Mutating a minibinder against an Erythrobacter SH3b domain-containing protein

Our target was an SH3b domain-containing protein from Erythrobacter.

Target sequence: MTLALRMIAGAIAPMALAAPAAAEHLEPRNACSAMAGADEFRMTLVTAVANRDAEMLQTVVDPDILLDFGGGSGWREMRARLDAADYRLWDELDTVIRLGCDRAYQDSLVMPYYWGQDFGDMDAYGTYIVLGADVPMFATAKGESRIARLRWEAVEAVGFFDMVEGNREAPLWEVQTRNGKRGFVDHTLLRALVDYRLIAEQRDGGWKITTFVAGD

Starting binder sequence: MTEKELTRETRKRLRGQGLTKAEAEKVQEMFDDALEAAEEAGGTEEAMNAAAEVFFEALEDFLENR

Structure prediction before any mutation:
């Protein structure tokens, strides 16, 4: 019963005890489960992805699904990308499923969980989510001197070293936490905020995925 | 244009380019020079817009000739 609850004890302020607490730690959560039919949708999606079952997946995909910001759309296109090795789209679906779900604007359902959270004025293109409960932050690019332990939180990349292709030359990335702590983190434990995310909406026949995009 | 907006637009143009570490360091240097130029010109939104225009022109050249 901390900050947010103390405020409700006295204030009856905006509901839900303030968004900032949710944006601080972003552990995968099943925060969409209160919406009617959401658990059933999640189970169908999980099962389809685990079995690479395109027919089952189709039952929860909107036929006009948006797949990118360059004109990619529709089930036929999604099916082709699921079969194409270079998209790794089955693996991308598995990843967002494992990162939880949330309720979002206009009672839509989103995955990963953190996509439904408020990041304030952080630059989305330079924002990364720390993947883990106890991720070391180091003082140097060589991984010397642990200076902090990060937990499922948003960080911003320092400079443009996050634009270096893969881990070819920069396995540890310099990042800054929301409270200003600056250090180096293993880039394989950072997921770009604008990486793949899934949006589902209620349609005739239940929940349908209407968007599965990365970028913009 | 703010520094955050400039950073965001820069990342947007760099995405998918496959920069080496040396190239990322060069871009950082050009970016920092643009910020300094804007501050020397008064730090106004107009000063930042002008510096950004010069920077993006240089960035485009850099990416084309790397």
């Amino acid at each position: 019963m901390t900050l947010a609850l103390r405020m409700i004890a006295g204030a009856i302020a905006p509901m839900a005890l303030a968004a900032p607490a949710a944006a601080e730690h972003l552990e995968p959560r099943n925060a969409c489960s209160a919406m009617a039919g959401a658990d059933e949708f999640r189970m169908t999606l999980v099962t389809a992805v685990a079995n690479r079952d395109a027919e089952m997946l189709q039952t929860v995909v909107d036929p006009d699904i948006l797949l990118d910001f360059g004109g990619g759309s529709g089930w036929r296109e999604m099916r082709a990308r699921l079969d194409a090795a270079d998209y790794r789209l089955w693996d991308e679906l598995d990843t967002v499923i494992r990162l939880g779900c949330d309720r979002a604007y206009q009672d839509s359902l989103v995955m990963p969980y953190y996509w439904g959270q408020d990041f304030g004025d952080m630059d989305a293109y330079g924002t990364y989510i720390v993947l883990g409960a106890d991720v070391p932050m180091f003082a140097t690019a060589k991984g010397e001197s642990r200076i902090a332990r990060l937990r499922w939180e948003a960080v911003e990349a320092v400079g443009f070293f996050d634009m270096v292709e893969g881990n070819r030359e920069a396995p540890l990335w310099e990042v800054q936490t929301r409270n200003g702590k600056r250090g180096f983190v293993d880039h394989t434990l950072l997921r770009a905020l604008v990486d793949y995310r899934l949006i589902a909406e209620q349609r005739d026949g239940g929940w349908k995925i209407t968007t599965f995009v990365a970028g913009d | 244009m703010t520094e955050k907006e400039l950073t965001r637009e820069t990342r947007k143009r760099l995405r998918g380019q496959g920069l080496t570490k040396a190239e990322a360091e060069k871009v950082q240097e050009m970016f920092d020079d643009a910020l300094e130029a804007a501050e020397e010109a008064g730090g106004t939104e107009e000063a930042m817009n002008a510096a950004a225009e010069v920077f993006f022109e240089a960035l485009e050249d850099f990416l084309e000739n790397r």

Nothing here was measured at the bench: all structures and effects on binding were computational predictions.

We began with Arg11 to Glu, in the binder's first helix. The arginine formed salt bridges with the target's Asp123 and Asp162, hydrogen-bonded to the backbone of Ala157 and Gly159, and lay against Gly126, Phe160 and Met163. In the predictions, this mutation appeared to compromise binding. No reliable pose emerged, probably because a negative charge now faced two aspartates and could not donate those hydrogen bonds. The starting design remained the parent sequence.

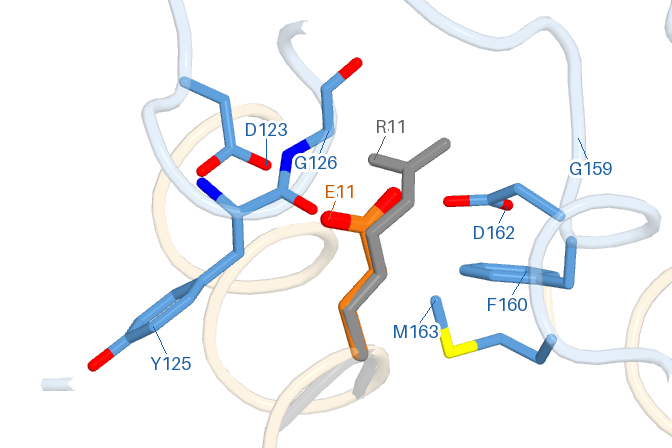
Arg11 to Glu, overlaid on the earlier pose near target Asp123, Phe160 and Asp162, with the old side chain gray, the new one orange and target residues blue. Throughout, dashed lines are the polar contacts of just the one model drawn; the description keeps to bonds found in a majority of the models.

One turn earlier in that helix, Thr7 to Leu changed a residue resting on the target's Phe160. The modelled interface was plausibly more stable. Leucine kept that contact, and its larger, nonpolar side chain likely suited the aromatic ring better. The binder's Lys4 also settled against target Asp121, while Arg11 gave up its contacts with Gly126 and Ala157. This variant became the parent sequence.

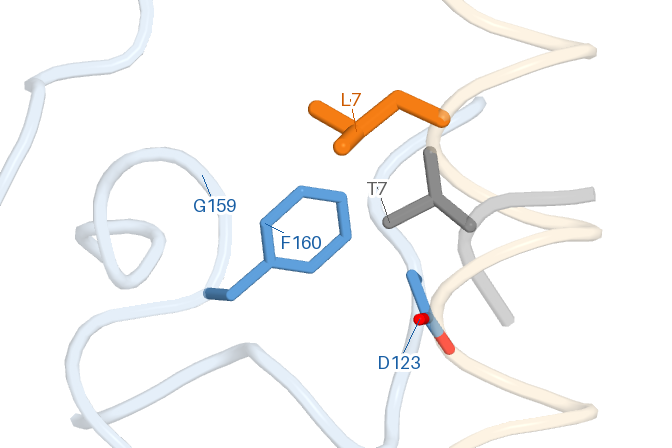
Thr7 to Leu, with target Asp123, Gly159 and Phe160.

Arg11 to Phe replaced the binder side chain that still reached the target's two aspartates, the Gly159 backbone, Phe160 and Met163. The binder's predicted hold was much weaker, and no placement could be trusted. A ring might suit the nonpolar neighbors, but it offered nothing to the polar ones. We kept arginine.

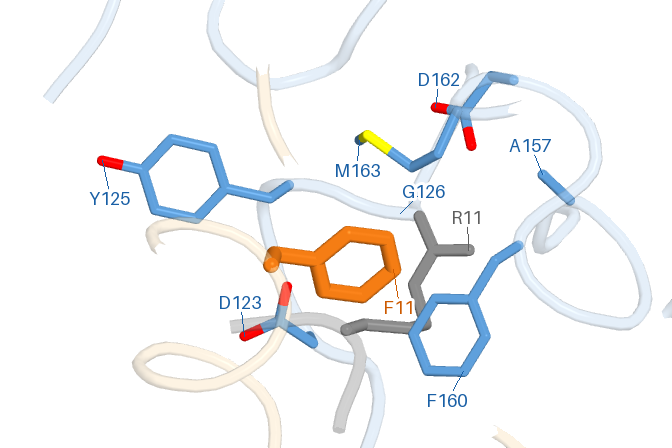
Arg11 to Phe, with target Asp123, Phe160, Asp162 and Met163.

Near the start of the first helix, Lys4 to Phe removed salt bridges to the target's Asp121 and Glu156. Computed engagement of the target waned sharply, leaving no credible pose. In this parent sequence, those charge pairs may have been needed to keep the binder in place, so lysine stayed.

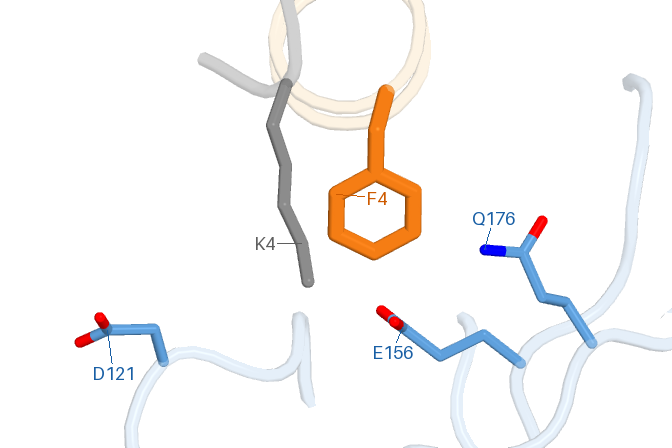
Lys4 to Phe, with target Asp121, Glu156 and Gln176.

What about the binder's Arg11 to Lys, keeping a positive charge between target Asp123 and Asp162? Checked in silico, it looked like a major downgrade, with no dependable placement. Charge alone was apparently insufficient: lysine lacks the broad guanidinium group that can donate hydrogen bonds in several directions. The parent sequence stood.

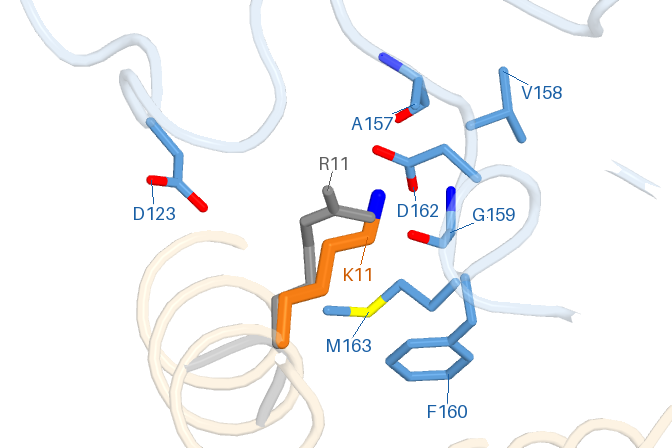
Arg11 to Lys, overlaid on the earlier pose near target Asp123, Gly159 and Asp162.

The next variant combined Arg8 to Leu with Arg15 to Glu. Arg8, in the first helix, leaned on the target's Asp123, and Arg15, in the following loop, on Tyr125. By the calculations, the pair appeared to compromise binding severely, and its pose was uncertain. Losing two positive charges and adding a negative one may have been costly beside an acidic surface, but neither mutation could be blamed individually. Both were dropped.

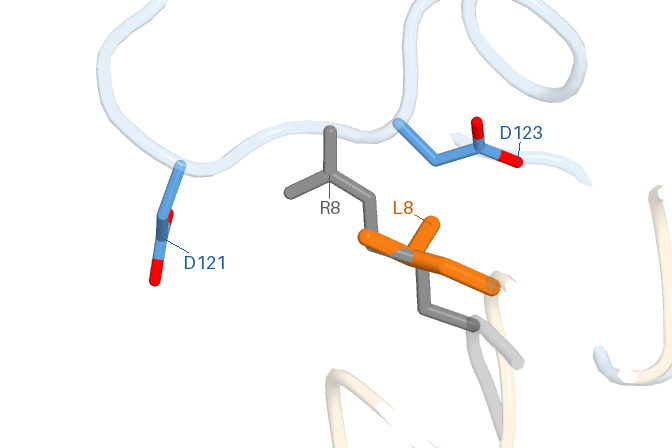
Arg8 to Leu, one of the paired mutations, with target Asp121 and Asp123.

Arg11 to Gln put a neutral, polar amide where the binder met the target's aspartates and Gly159 backbone. The predicted interface was plausibly far less stable, with no convincing pose. Glutamine can donate hydrogen bonds, but it probably lacked the necessary reach and charge. Arginine stayed.

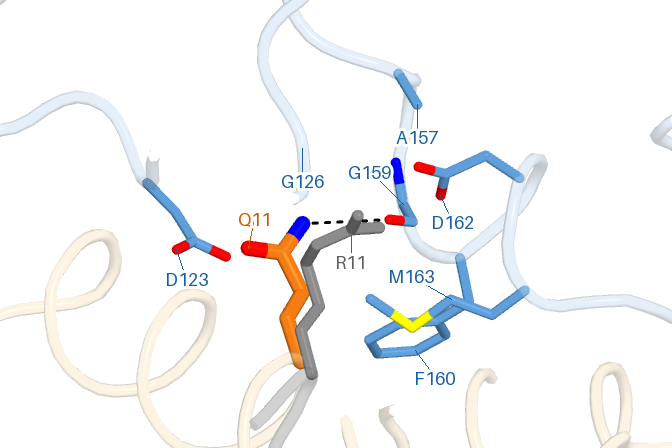
Arg11 to Gln, with target Asp123, Gly159, Phe160 and Asp162.

Back in the binder's loop, Arg15 to Lys altered the residue lying against target Tyr125. The binder's modelled hold was weaker. Lysine formed a salt bridge with the target's Asp216 and left the tyrosine, suggesting that arginine's flat, charged tip against the ring was worth more than the new pairing. We did not keep it.

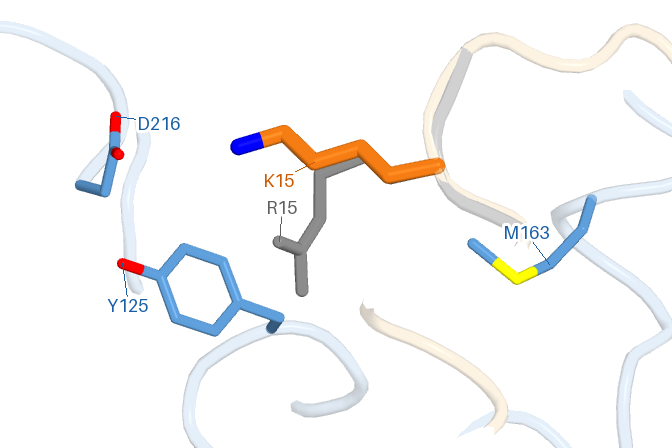
Arg15 to Lys, with the old binder overlaid on the new pose near target Tyr125 and Asp216.

Arg15 to Met offered the same target tyrosine a long, uncharged side chain. Predicted engagement waned, and the binder could not be placed with certainty. Length and nonpolar surface seemed unable to stand in for the guanidinium group, so Arg15 remained.

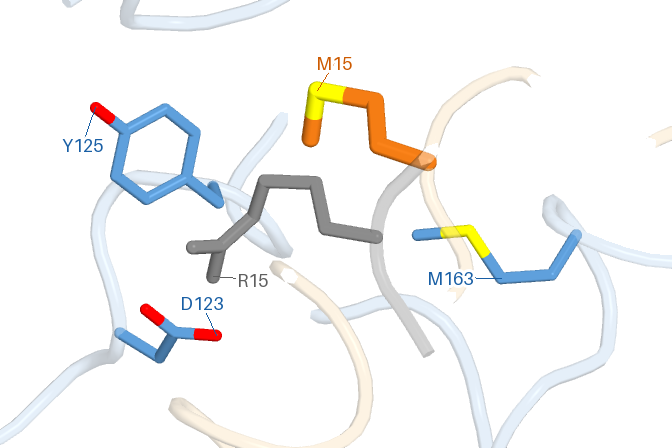
Arg15 to Met, with target Asp123, Tyr125 and Met163.

Next came Arg8 to Val alone, shortening the binder residue that leaned on target Asp123. In silico, this looked like an upgrade. Valine still touched Asp123, the binder's Leu19 gained a backbone hydrogen bond with target Met163, and Lys4 lost its packing on Asp121. Arg8 had formed no salt bridge in this parent sequence, so it may have been expendable, though the contacts did not clearly explain the gain. We carried Val8 forward.

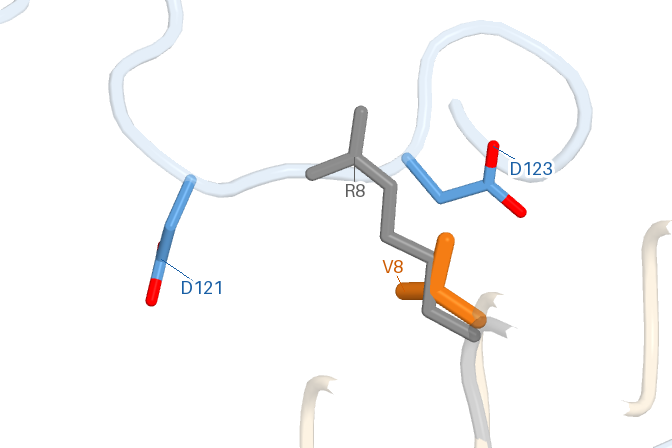
Arg8 to Val, with target Asp121 and Asp123.

We then had Arg11 to Tyr together with Leu19 to Lys. The arginine paired with the target's aspartates, while Leu19, in the binder's loop, made backbone hydrogen bonds with Met163 and Glu165. The calculations suggested that binding was badly compromised, and gave no trustworthy pose. Given the earlier variants, losing Arg11 could have sufficed, but the effect of Lys19 was not separable. Neither was retained.

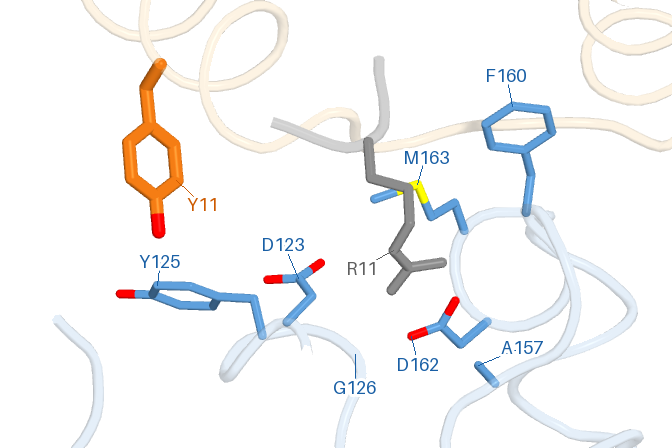
Arg11 to Tyr, one of the paired mutations, overlaid on the earlier pose near target Asp123, Phe160 and Asp162.

Lys4 to Ala trimmed a binder side chain that now paired only with target Glu156. The computed interface was plausibly much less stable. Alanine made no lasting contact with the target, which presumably left this end of the helix without an anchor. The parent sequence was unchanged.

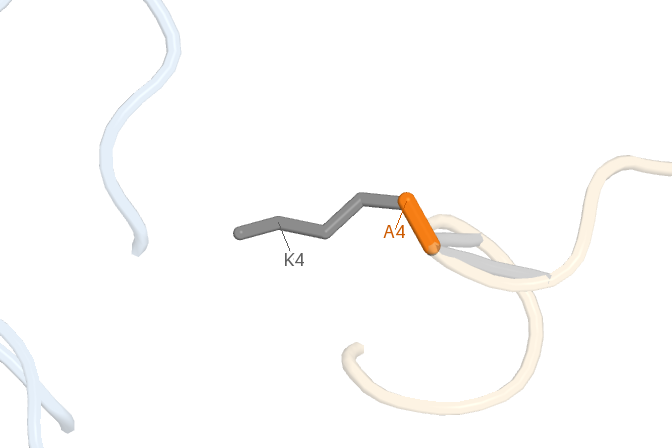
Lys4 to Ala, with the old binder overlaid on the new pose and no target residue near enough to draw.

Leu7 to Thr restored the binder's original residue where leucine covered target Gly159 and Phe160. The binder's expected hold was weaker. Threonine only grazed Phe160, consistent with a need for more nonpolar bulk here, and leucine stayed.

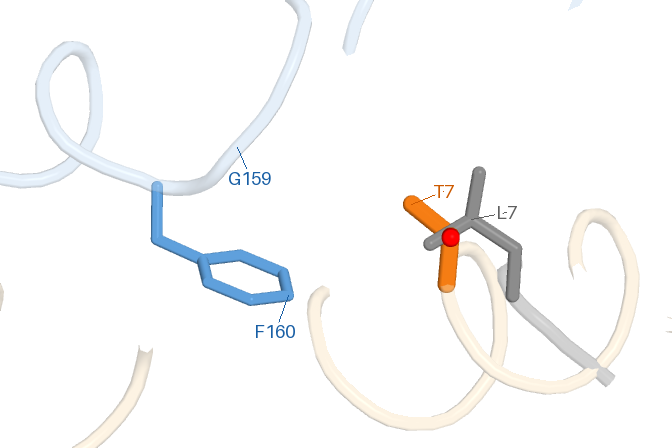
Leu7 to Thr, with target Gly159 and Phe160.

Leu7 to Val tested a short but wholly nonpolar side chain on that same patch. Modelled engagement waned, and valine too scarcely reached Phe160. The binder gained contacts from Arg11 to the Tyr125 backbone and from Ala24 to Val164, but lost those from Leu19 to Met163 and from Val27 to Phe160. Reach therefore seemed to matter as well as hydrophobicity, and we kept leucine.

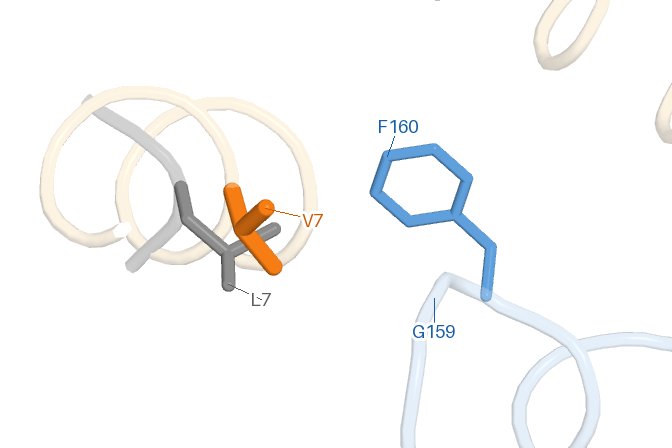
Leu7 to Val, with target Gly159 and Phe160.

In the binder's second helix, Lys21 to Phe changed a residue that just brushed target Val164. The computational check made this look like an upgrade. Phe21 nestled against the target's Phe161, Glu169 and Ala170, with a backbone hydrogen bond to Glu169. The binder's Leu7, Leu19 and Ala24 picked up contacts with Val158, Met163 and Phe160, respectively, although Arg11 lost its Asp123 salt bridge. The ring likely supplied an additional anchor on a little-used surface. This became the parent sequence.

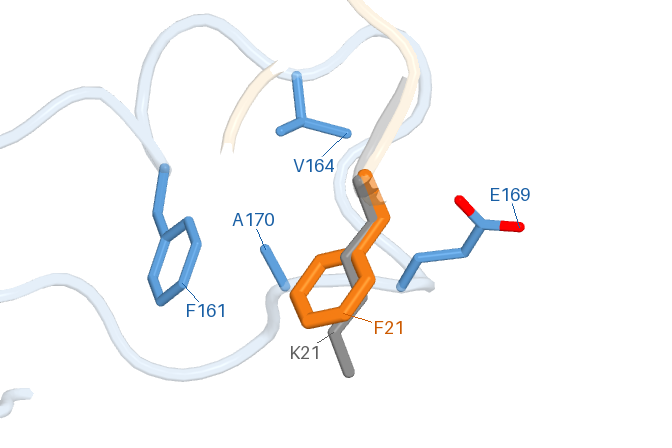
Lys21 to Phe, with the old binder overlaid on the new pose near target Phe161, Val164, Glu169 and Ala170.

On that background came Lys4 to Phe with Val8 to Arg. The lysine had paired with target Glu156, and the valine had touched Asp123. Together, the mutations appeared to boost predicted binding, and both were carried forward. Phe4 lay across the target's Glu156, Val158 and Gln176, while Arg8 kept the Asp123 contact and took over the Glu156 salt bridge. The binder's Glu3 also paired with target Arg182, though the Leu19 packing on Met163 and the Phe21 hydrogen bond disappeared.

Neither mutation could take the credit alone. Notice, though, that the earlier Phe4 variant, which fared so poorly, also had Arg8 and differed from this one only by having lysine at position 21. Perhaps Phe21 steadied the binder enough for the first helix to adopt these new contacts.

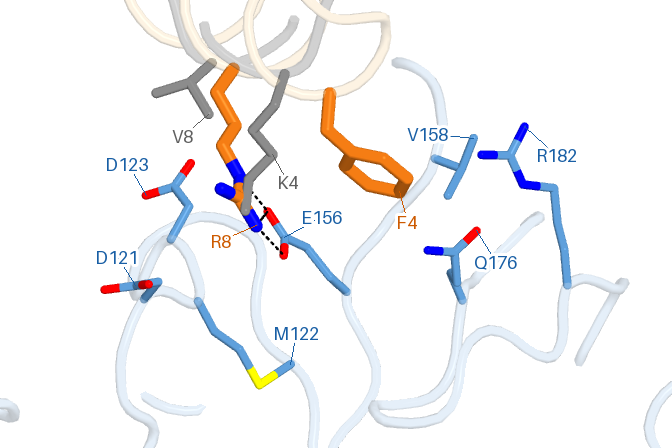
Lys4 to Phe and Val8 to Arg, with target Asp123, Glu156, Val158, Gln176 and Arg182.

Arg11 to His changed the binder residue that now paired with target Asp162, bonded to the Gly159 backbone and touched Phe160 and Met163. The modelled interface was plausibly far less stable. Histidine preserved the hydrogen bond and packing but lost the salt bridge, the pose shifted, and the binder's Phe4 came off Val158. A shorter, mostly neutral side chain apparently could do only part of the job. Arginine stayed.

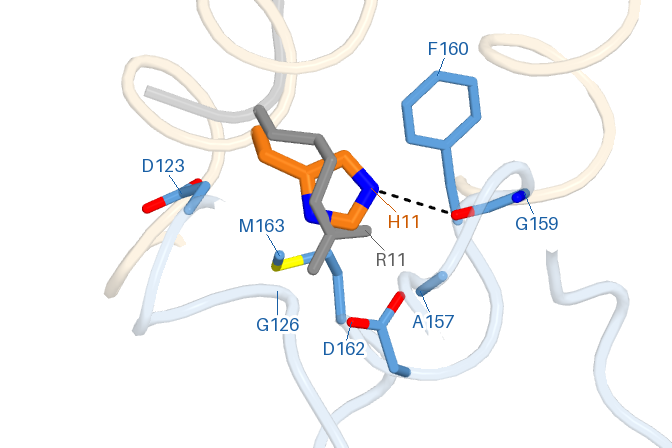
Arg11 to His, with target Gly159, Phe160, Asp162 and Met163.

Thr10 to Trp enlarged another first-helix residue touching target Phe160. The binder's predicted hold was much weaker, with no reliable pose. The indole may have been too bulky for a site already surrounded by binder side chains, and we kept threonine.

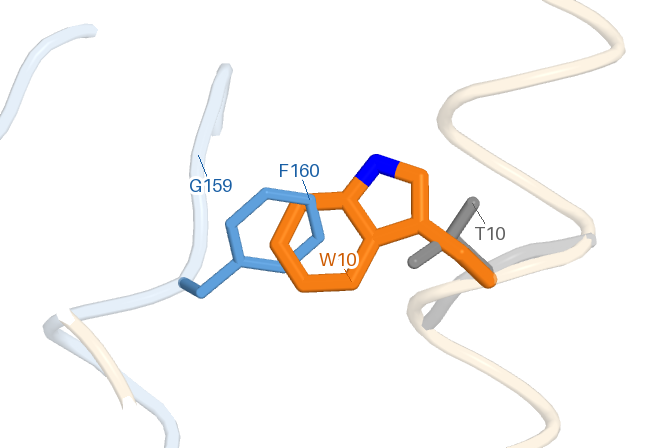
Thr10 to Trp, overlaid on the earlier pose near target Gly159 and Phe160.

The best design thus differed from the start by Lys4 to Phe, Thr7 to Leu and Lys21 to Phe. It was predicted to bind far better, with a confidently modelled interface.

Final binder sequence: MTEFELLRETRKRLRGQGLTFAEAEKVQEMFDDALEAAEEAGGTEEAMNAAAEVFFEALEDFLENR

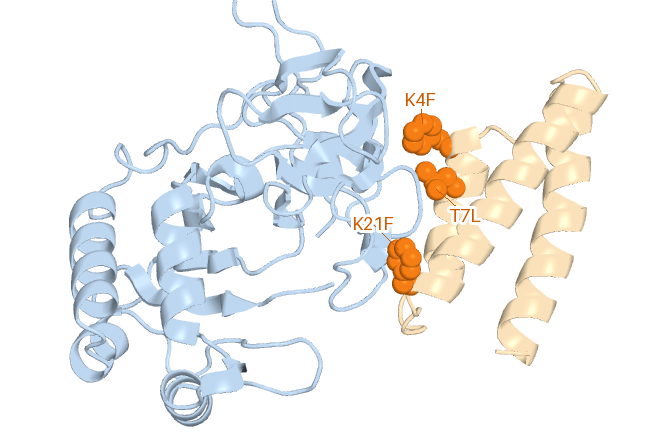
The final complex, with the target pale blue, the binder pale orange and side chains that differ from the start as orange spheres.

So what did this target want? The predictions favored enclosing its loop residue Phe160 with both binder helices, through Leu7, Thr10, Arg11, Leu14, Ala24, Val27, Gln28 and Phe31. Position 7 did best with leucine's nonpolar reach. Position 11 called for arginine, combining a salt bridge to target Asp162, a backbone hydrogen bond and packing, and binder position 15 preferred arginine against Tyr125.

Around that center, the predictions favored an aromatic ring at binder position 21, joining Ala24 and Glu25 against target Phe161. They also favored a positive partner for target Glu156, either Lys4 or, in the best design, Arg8 alongside Phe4. They argued against replacing Arg11 or Arg15, even with lysine, against short side chains at positions 4 and 7, against tryptophan at position 10, and against introducing Phe4 without the support of Phe21.